A phenylalanine stands out among the mostly small or polar loop residues that make up this binding site on a secreted protein from Streptomyces. Its partner here is a minibinder of 64 residues, altered one replacement at a time. All structures and binding outcomes described below are computed predictions, and none is measured.

Target sequence: MHARTTICAVVLLLAATACAGPGHTDEPDARPKQATAKPVPAAGALKIGVGHHWSDTDTDGSHISGTTTVMGYTQPAKGATLSDDVTDVPHPVWATLDVRLCADATSTTVMASQTPWSLGFPDGTRGRAPLFSGSGVPKPEYPTGSAAVRPGSCLRGKITFAVERGTRPDQVIYDVESRDPVGWAVPAA

Starting binder sequence: MKEYPKFFPTLDDFKDFVKEFFEKKGFTVTIKVISNDGRDVDVLVELYRDGKYKTETLNAQLKR

Predicted complex (target, then binder):
Amino acid sequence: MHARTTICAVVLLLAATACAGPGHTDEPDARPKQATAKPVPAAGALKIGVGHHWSDTDTDGSHISGTTTVMGYTQPAKGATLSDDVTDVPHPVWATLDVRLCADATSTTVMASQTPWSLGFPDGTRGRAPLFSGSGVPKPEYPTGSAAVRPGSCLRGKITFAVERGTRPDQVIYDVESRDPVGWAVPAA
Amino acid sequence: MKEYPKFFPTLDDFKDFVKEFFEKKGFTVTIKVISNDGRDVDVLVELYRDGKYKTETLNAQLKR
Repeated sequence: MHARTTICAVVLLLAATACAGPGHTDEPDARPKQATAKPVPAAGALKIGVGHHWSDTDTDGSHISGTTTVMGYTQPAKGATLSDDVTDVPHPVWATLDVRLCADATSTTVMASQTPWSLGFPDGTRGRAPLFSGSGVPKPEYPTGSAAVRPGSCLRGKITFAVERGTRPDQVIYDVESRDPVGWAVPAA
Repeated sequence: MKEYPKFFPTLDDFKDFVKEFFEKKGFTVTIKVISNDGRDVDVLVELYRDGKYKTETLNAQLKR
């Protein structure tokens, strides 16, 4: 009771130095965490439906090229039956991104996946699709793993995001490490 | 969703990640491998909490 009670009181006073209490020390931000991303200027964002042509060198040295297009963005998602348990986003609303990739006839085979896709938010944070293919995502689903797109062919599908209720992205971001990121503007609700 | 590894070093690393992800939410977790071609893995995750059962199908990539 004597020294321990005094120590407890002193510890409680030190805990009252809630300058650490700005929520920066013990729990991650409830928003999706992001590394510092390559900037996409808002003024340079494409209108949904406008294709972005690109060229690149694949990991094996092959030349690849194609056109990537955001076909649409829907929040709340139509036909999503995912449970809240498959995401760490608090109070999630499901959203879908409809994307198309067409490999040029002169390209070698292009490998497509959900990996380069994210949502950009007005506060500067980004949200990525979960790494999971979950039952209850809207169909057709864009490949979660790598999928081959043959020269002259297209692949189209939906990518499902968890978005915190009451928030909305202002951009869709296509960010391949070897290239500059590209954004499409998300219309206001 | 937070940034998680896009590629897992092994199937066991993926299974450990999935187990931890759902156990933190209070589930008892059983993982069954549906397919594994050495690059892409599909698993069936059986989730049990509060006397209720459900499943999730998850996909991930393994490092080559």

That phenylalanine is F132, and in the starting complex it meets F17 and F21 of the binder's first helix. Nearby, the target's D85 and D88 form salt bridges with binder residues K25, R49 and K54. The binder's N-terminal loop and third strand make further contacts. Each mutant is compared with the parent, meaning the best design up to that point.

## E3M in the N-terminal loop

Relative to the parent, E3M is predicted to bind about the same. The glutamate forms a salt bridge with target R128, which methionine only grazes. As the pose shifts, binder F14 reaches target F132, and binder N59 trades a hydrogen bond to target T144 for contact with S133. The salt bridge appears dispensable or compensated in this pose. The parent is retained.

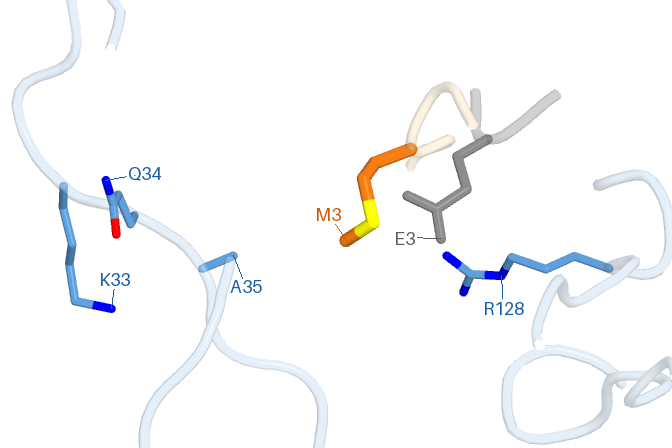
E3M, with the old side chain in gray, the new one in orange and target residues, including R128, in blue. Only one of the repeated predictions is pictured each time, with dashes for its possible hydrogen bonds; the discussion ignores those that don't recur across predictions.

## M1E at the N-terminus

In the M1E mutant, the predicted interaction with the target is preserved. Methionine has no steady partner, and glutamate, in a shifted pose, merely brushes target T125 and R126. Neither seems to contribute much here, and M1 stays.

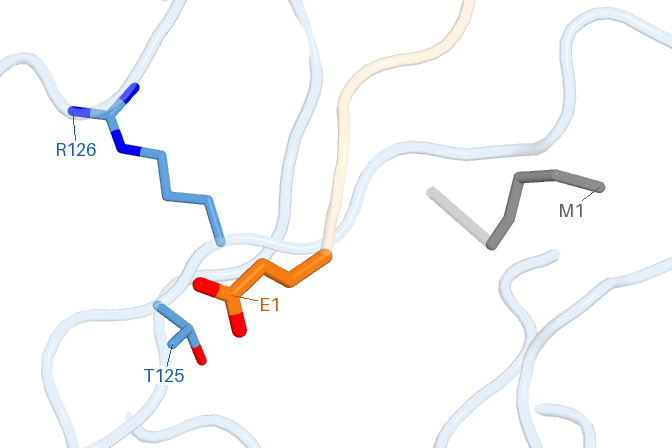
M1E near target T125 and R126, with the old binder overlaid on the new pose.

## F17V in the first helix

The F17V mutant is expected to bind the target better. Valine keeps the contact with target F132, and the binder shifts so that its F14 and V18 also meet that ring. Binder N59 exchanges its hydrogen bond to target T144 for contact with S133, while binder R49 loses its salt bridge to target D85. The smaller side chain may let F132 settle among several hydrophobic neighbours. F17V is carried forward.

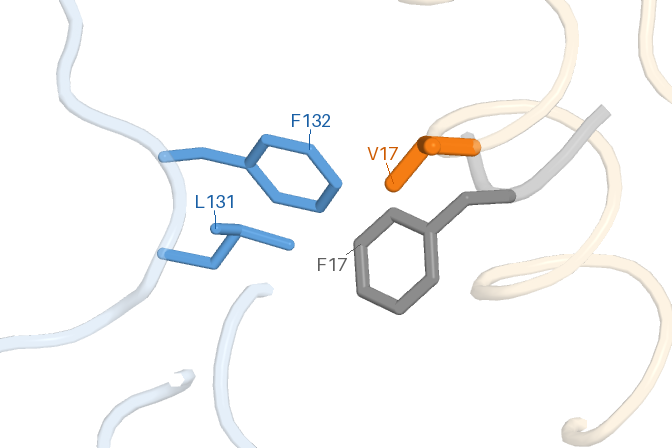
F17V beside target L131 and F132.

## T57D in the third strand

Here T57D raises predicted binding. Threonine simply rests against target S135, whereas aspartate, in an adjusted pose, makes both a backbone-to-backbone hydrogen bond and a further hydrogen bond with it. A short carboxylate is a good acceptor for a serine, and it may help align the strand with the target loop. The parent acquires T57D.

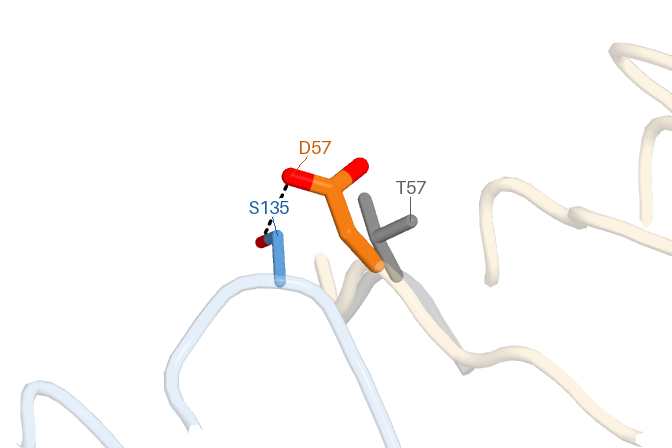
T57D beside target S135.

## F7H in the N-terminal loop

Predicted affinity for the F7H mutant stays about the same. Phenylalanine lies against target G145, and histidine scarcely reaches it once the pose moves. This suggests that the ring's contact brings little net benefit. The replacement is not kept.

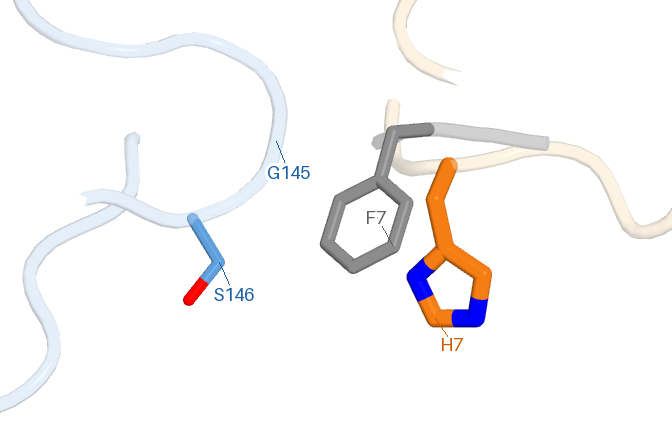
F7H near target G145 and S146.

## P5F in the N-terminal loop

Relative to the parent, P5F is predicted to bind about equally well. Proline only skims target T115, while phenylalanine leans on target M111 and S113 in a shifted pose. The added contact may be offset by the loss of proline's backbone rigidity. P5 remains.

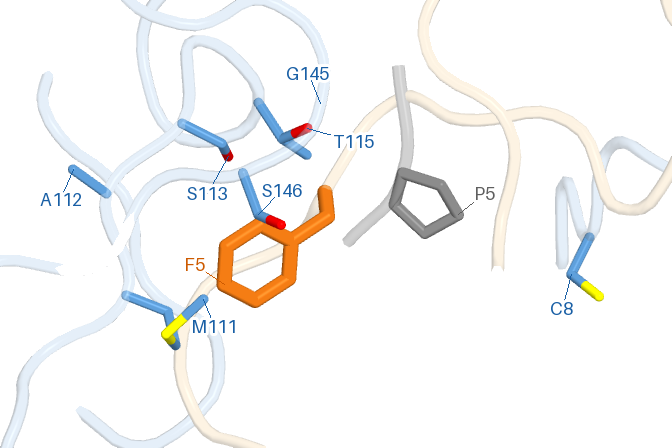
P5F with target residues including M111, S113 and T115.

## N59T in the third strand

In the N59T mutant, the modelled interaction is strengthened. Both residues share a backbone hydrogen bond with target S133. With a change of pose, threonine gives up asparagine's packing against that serine and bonds to the backbone of target G134. Its short hydroxyl-bearing side chain and its preference for strands may both suit this close approach. N59T joins the parent.

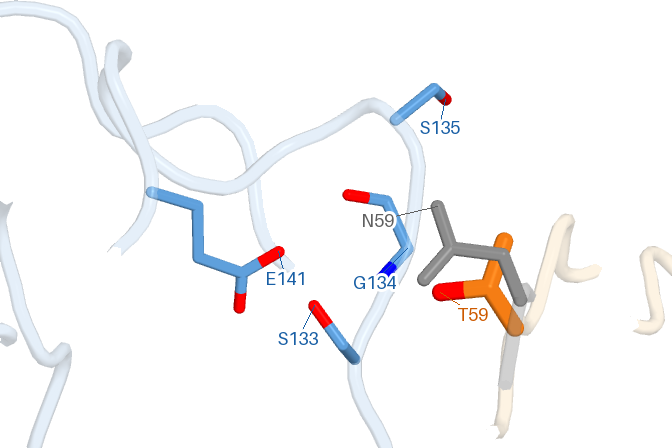
N59T with target S133, G134, S135 and E141.

## F21Y in the first helix

The F21Y mutant is expected to bind the target less well. Phenylalanine nestles among target V86, T87, D88 and F132. Tyrosine still meets V86 and F132 and adds hydrogen bonds to the target backbone from D85 to T87, but the pose moves and binder F22 loses target V86. Accommodating the hydroxyl may cost more than those bonds return. F21 is retained.

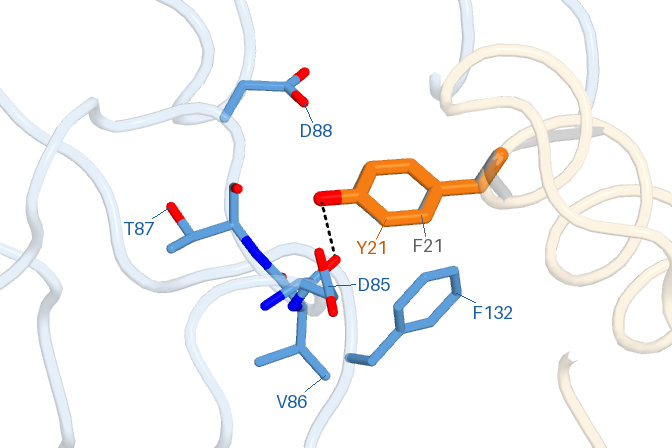
F21Y with target D85 to D88 and F132, the old binder overlaid on the new pose.

## F22L in the first helix

Here F22L lowers predicted binding. The aromatic ring covers target D85 and V86, whereas leucine keeps only a glancing contact with D85. Binder K25 gains contact with that aspartate, but this apparently cannot replace the ring's reach and surface. The parent keeps F22.

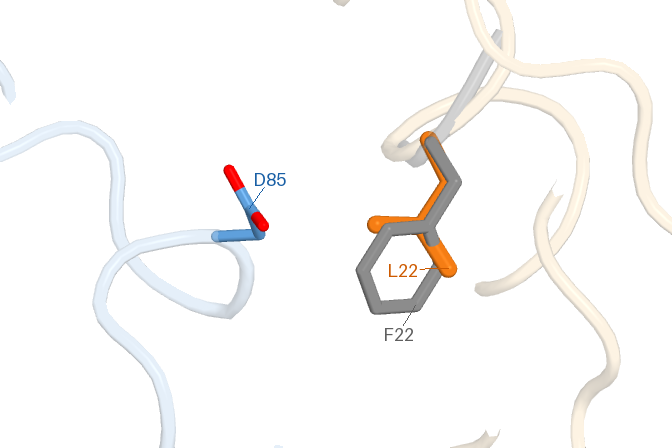
F22L near target D85, with the old binder overlaid on the new pose.

## F21S in the first helix

Predicted affinity for the F21S mutant falls sharply. Serine still touches target F132 but no longer spans the distance to V86, T87 and D88. The binder shifts, and its K25 and K54 make new contacts with target D85. Taken with the tyrosine result, this suggests that position 21 needs bulk without a polar tip. The mutant is set aside.

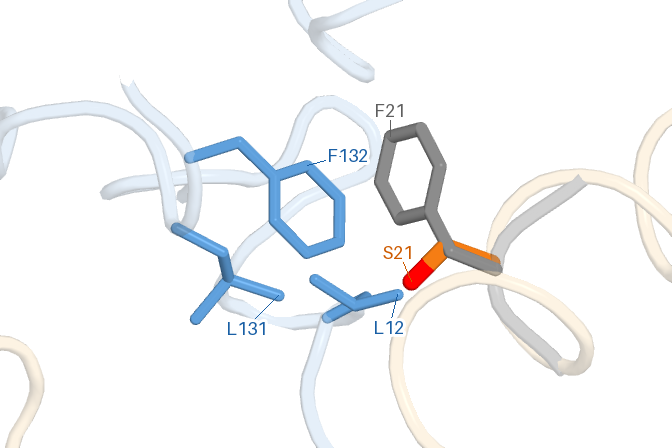
F21S with target residues including L131 and F132, the old binder overlaid on the new pose.

## F7V in the N-terminal loop

Relative to the parent, F7V is predicted to bind better. Valine gives up the ring's firm contact with target G145 and only brushes T144 and G145. The gains lie elsewhere in the loop, where binder M1, Y4 and F8 acquire contacts with target R126, R128 and F132, respectively. Since histidine brings no gain in an earlier parent, a small branched side chain may be what lets the loop settle. F7V is carried forward.

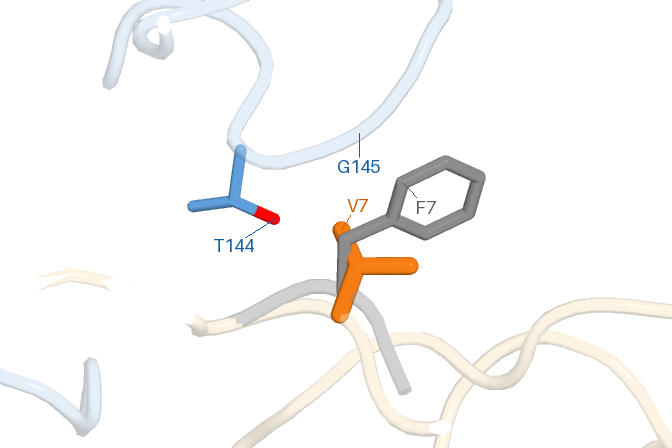
F7V near target T144 and G145.

## V18A in the first helix

In the V18A mutant, the computed interaction is weakened. Alanine, like valine, touches target F132, but binder F8 and V17 lose that ring and binder F22 loses target D85. Although binder K6 gains target S133, trimming the valine seems to loosen the hydrophobic cluster. V18 stays.

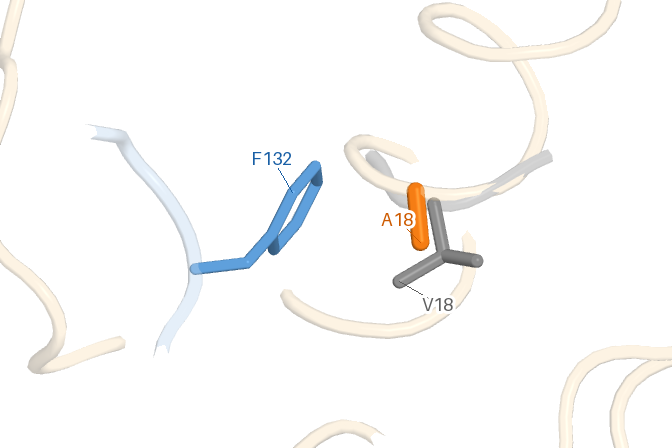
V18A beside target F132.

## F21Y alongside V7

Made in the parent that now carries V7, F21Y is again expected to bind worse. Tyrosine keeps most of phenylalanine's contacts and adds hydrogen bonds to target D88 and to the backbone of D85 and T87. However, binder F22 once more loses target V86, and binder E3 comes close to the like charge of target D88. The repeated outcome supports a preference for a nonpolar ring, and F21 remains.

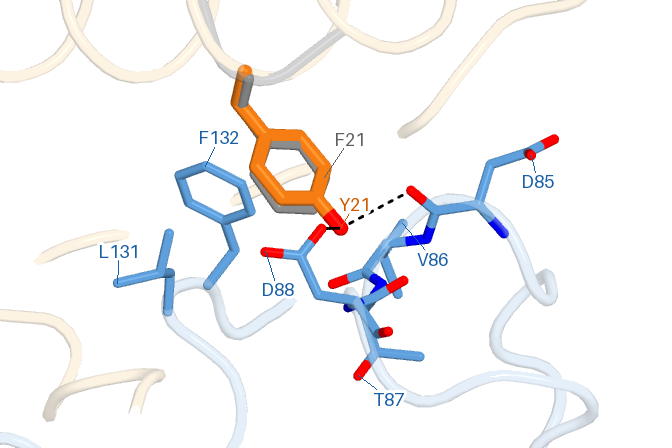
F21Y with target D85 to D88, L131 and F132.

## F8W in the N-terminal loop

Here F8W lowers modelled binding. Phenylalanine contacts target F132, whereas tryptophan meets L131 instead. Binder M1, Y4 and P5 lose their contacts with target R126, R128 and L131, although binder E3 gains a salt bridge to R128. The larger ring may disturb the fit of the loop. F8 remains.

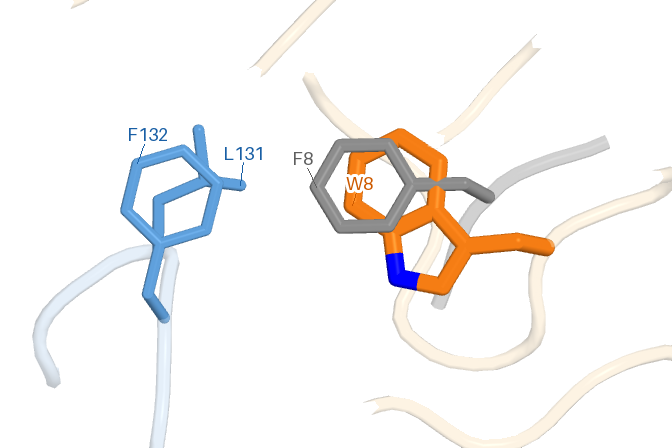
F8W beside target L131 and F132.

## E3K in the N-terminal loop

Predicted affinity for the E3K mutant goes down. Binder E3 now has different partners from those in the starting design: it lies against target T87 and P130, and hydrogen bonds to T87 and to the backbone of D88 and V89. Lysine forfeits all of these for a faint contact with target E177, and binder M1 loses target R126. The changed surroundings may explain why this replacement is costly while the earlier methionine is tolerated. E3 is kept.

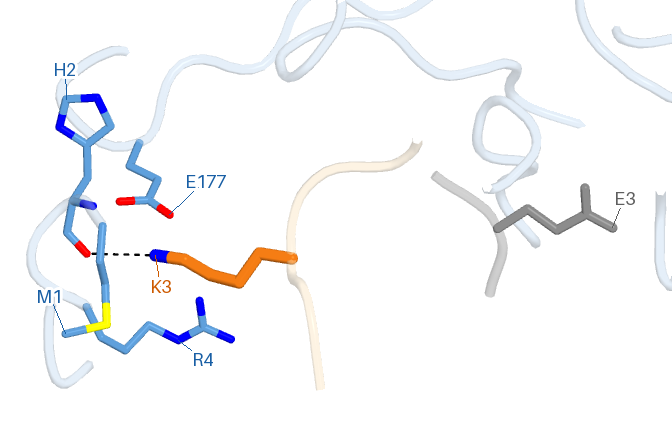
E3K with target M1, H2, R4 and E177, the old binder overlaid on the new pose.

## L58V in the third strand

Relative to the parent, L58V is predicted to bind far worse. Both side chains touch target F132, but with valine the pose shifts, binder F8 loses that ring, and binder D57 loses its side-chain hold on target S135. The shorter residue may reach F132 only at the expense of its neighbours. L58 is retained.

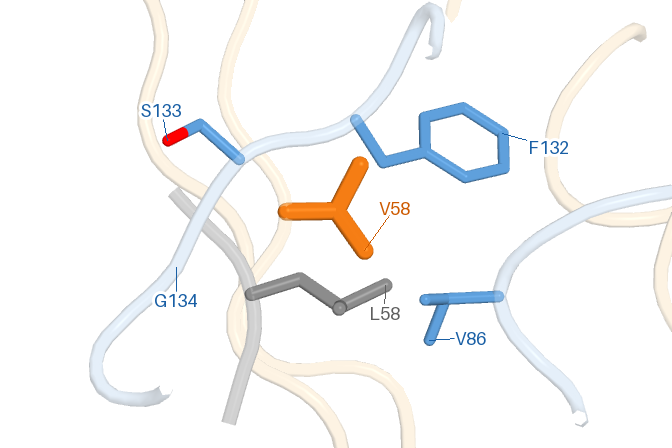
L58V with target V86, F132, S133 and G134.

## L58M in the third strand

In the L58M mutant, the predicted interaction is greatly weakened. Methionine keeps target F132 and also reaches V86, yet binder F8 and F21 lose target F132 and L131, respectively. These changes do not fully explain so large a drop, but both replacements at this position point to a need for leucine's particular shape. The parent is unchanged.

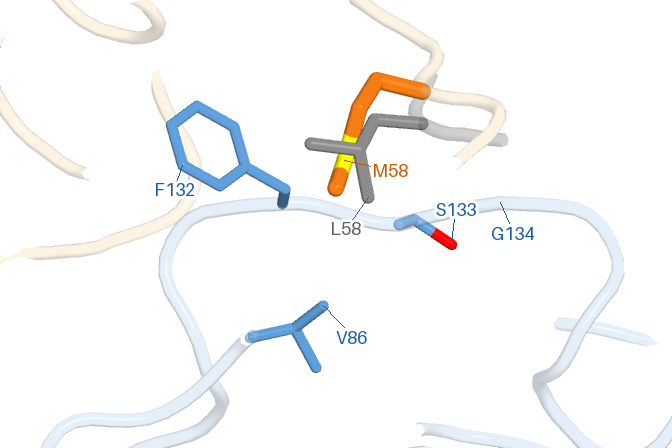
L58M with target V86, F132, S133 and G134.

## K6R in the N-terminal loop

The K6R mutant is expected to bind the target much less well. Lysine hydrogen bonds to target Q114, runs along A129, F132 and T144, and pairs its backbone with that of L131. Arginine merely rests against L131, and binder F8 loses target F132. Since the charge is conserved, the broader guanidinium group probably fits this space poorly. K6 stays.

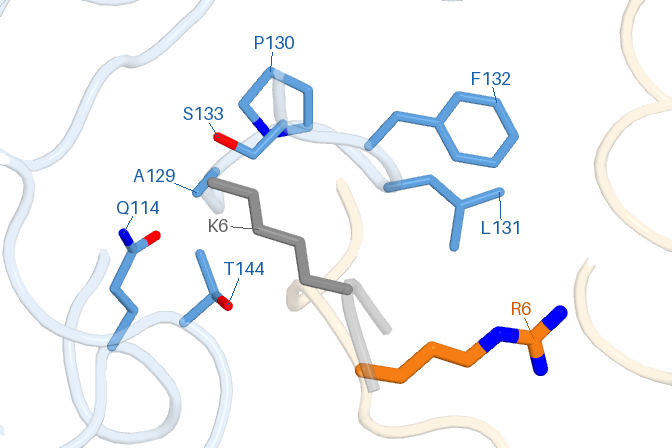
K6R with target Q114, A129 to S133, and T144.

## The resulting design

The best design overall carries F17V, T57D, N59T and F7V. It is predicted to bind far better than the starting binder, and its interface is modelled with confidence.

Final binder sequence: MKEYPKVFPTLDDFKDVVKEFFEKKGFTVTIKVISNDGRDVDVLVELYRDGKYKTEDLTAQLKR

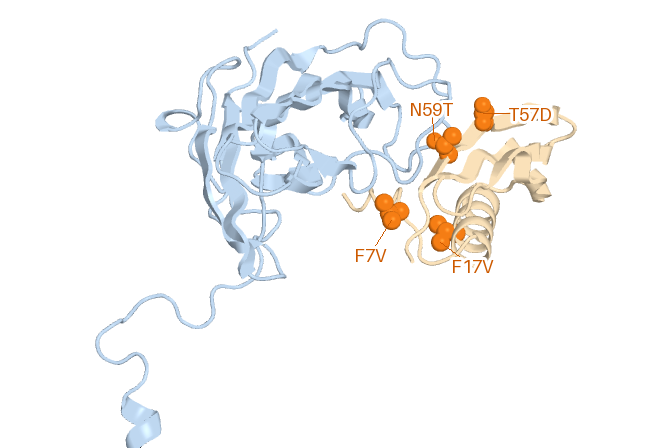
The whole final complex, with the target in pale blue, the binder in pale orange and side chains that differ from the start as orange spheres.

The predictions favor, above all, a closely fitted hydrophobic enclosure for target F132, formed by binder F8, F14, V17, V18, F21 and L58. Among the residues compared, they prefer valine at 17 and 18, leucine at 58 and phenylalanine at 8. Against the target's D85 to D88 loop they favor phenylalanine at binder positions 21 and 22, with K25 and K54 supplying salt bridges alongside.

Along target S133 to S135, the preference is for short polar side chains, D57 and T59, on a binder strand that also makes backbone hydrogen bonds. The binder's N-terminal loop fares best with a small valine at 7, lysine at 6 and, in the final pose, glutamate at 3. The replacements to avoid are a hydroxyl-bearing residue at 21, a smaller one at 18 or 22, a larger ring at 8 and a reversed charge at 3. Seemingly conservative exchanges at 6 and 58 deserve particular caution, since they bring some of the largest predicted losses.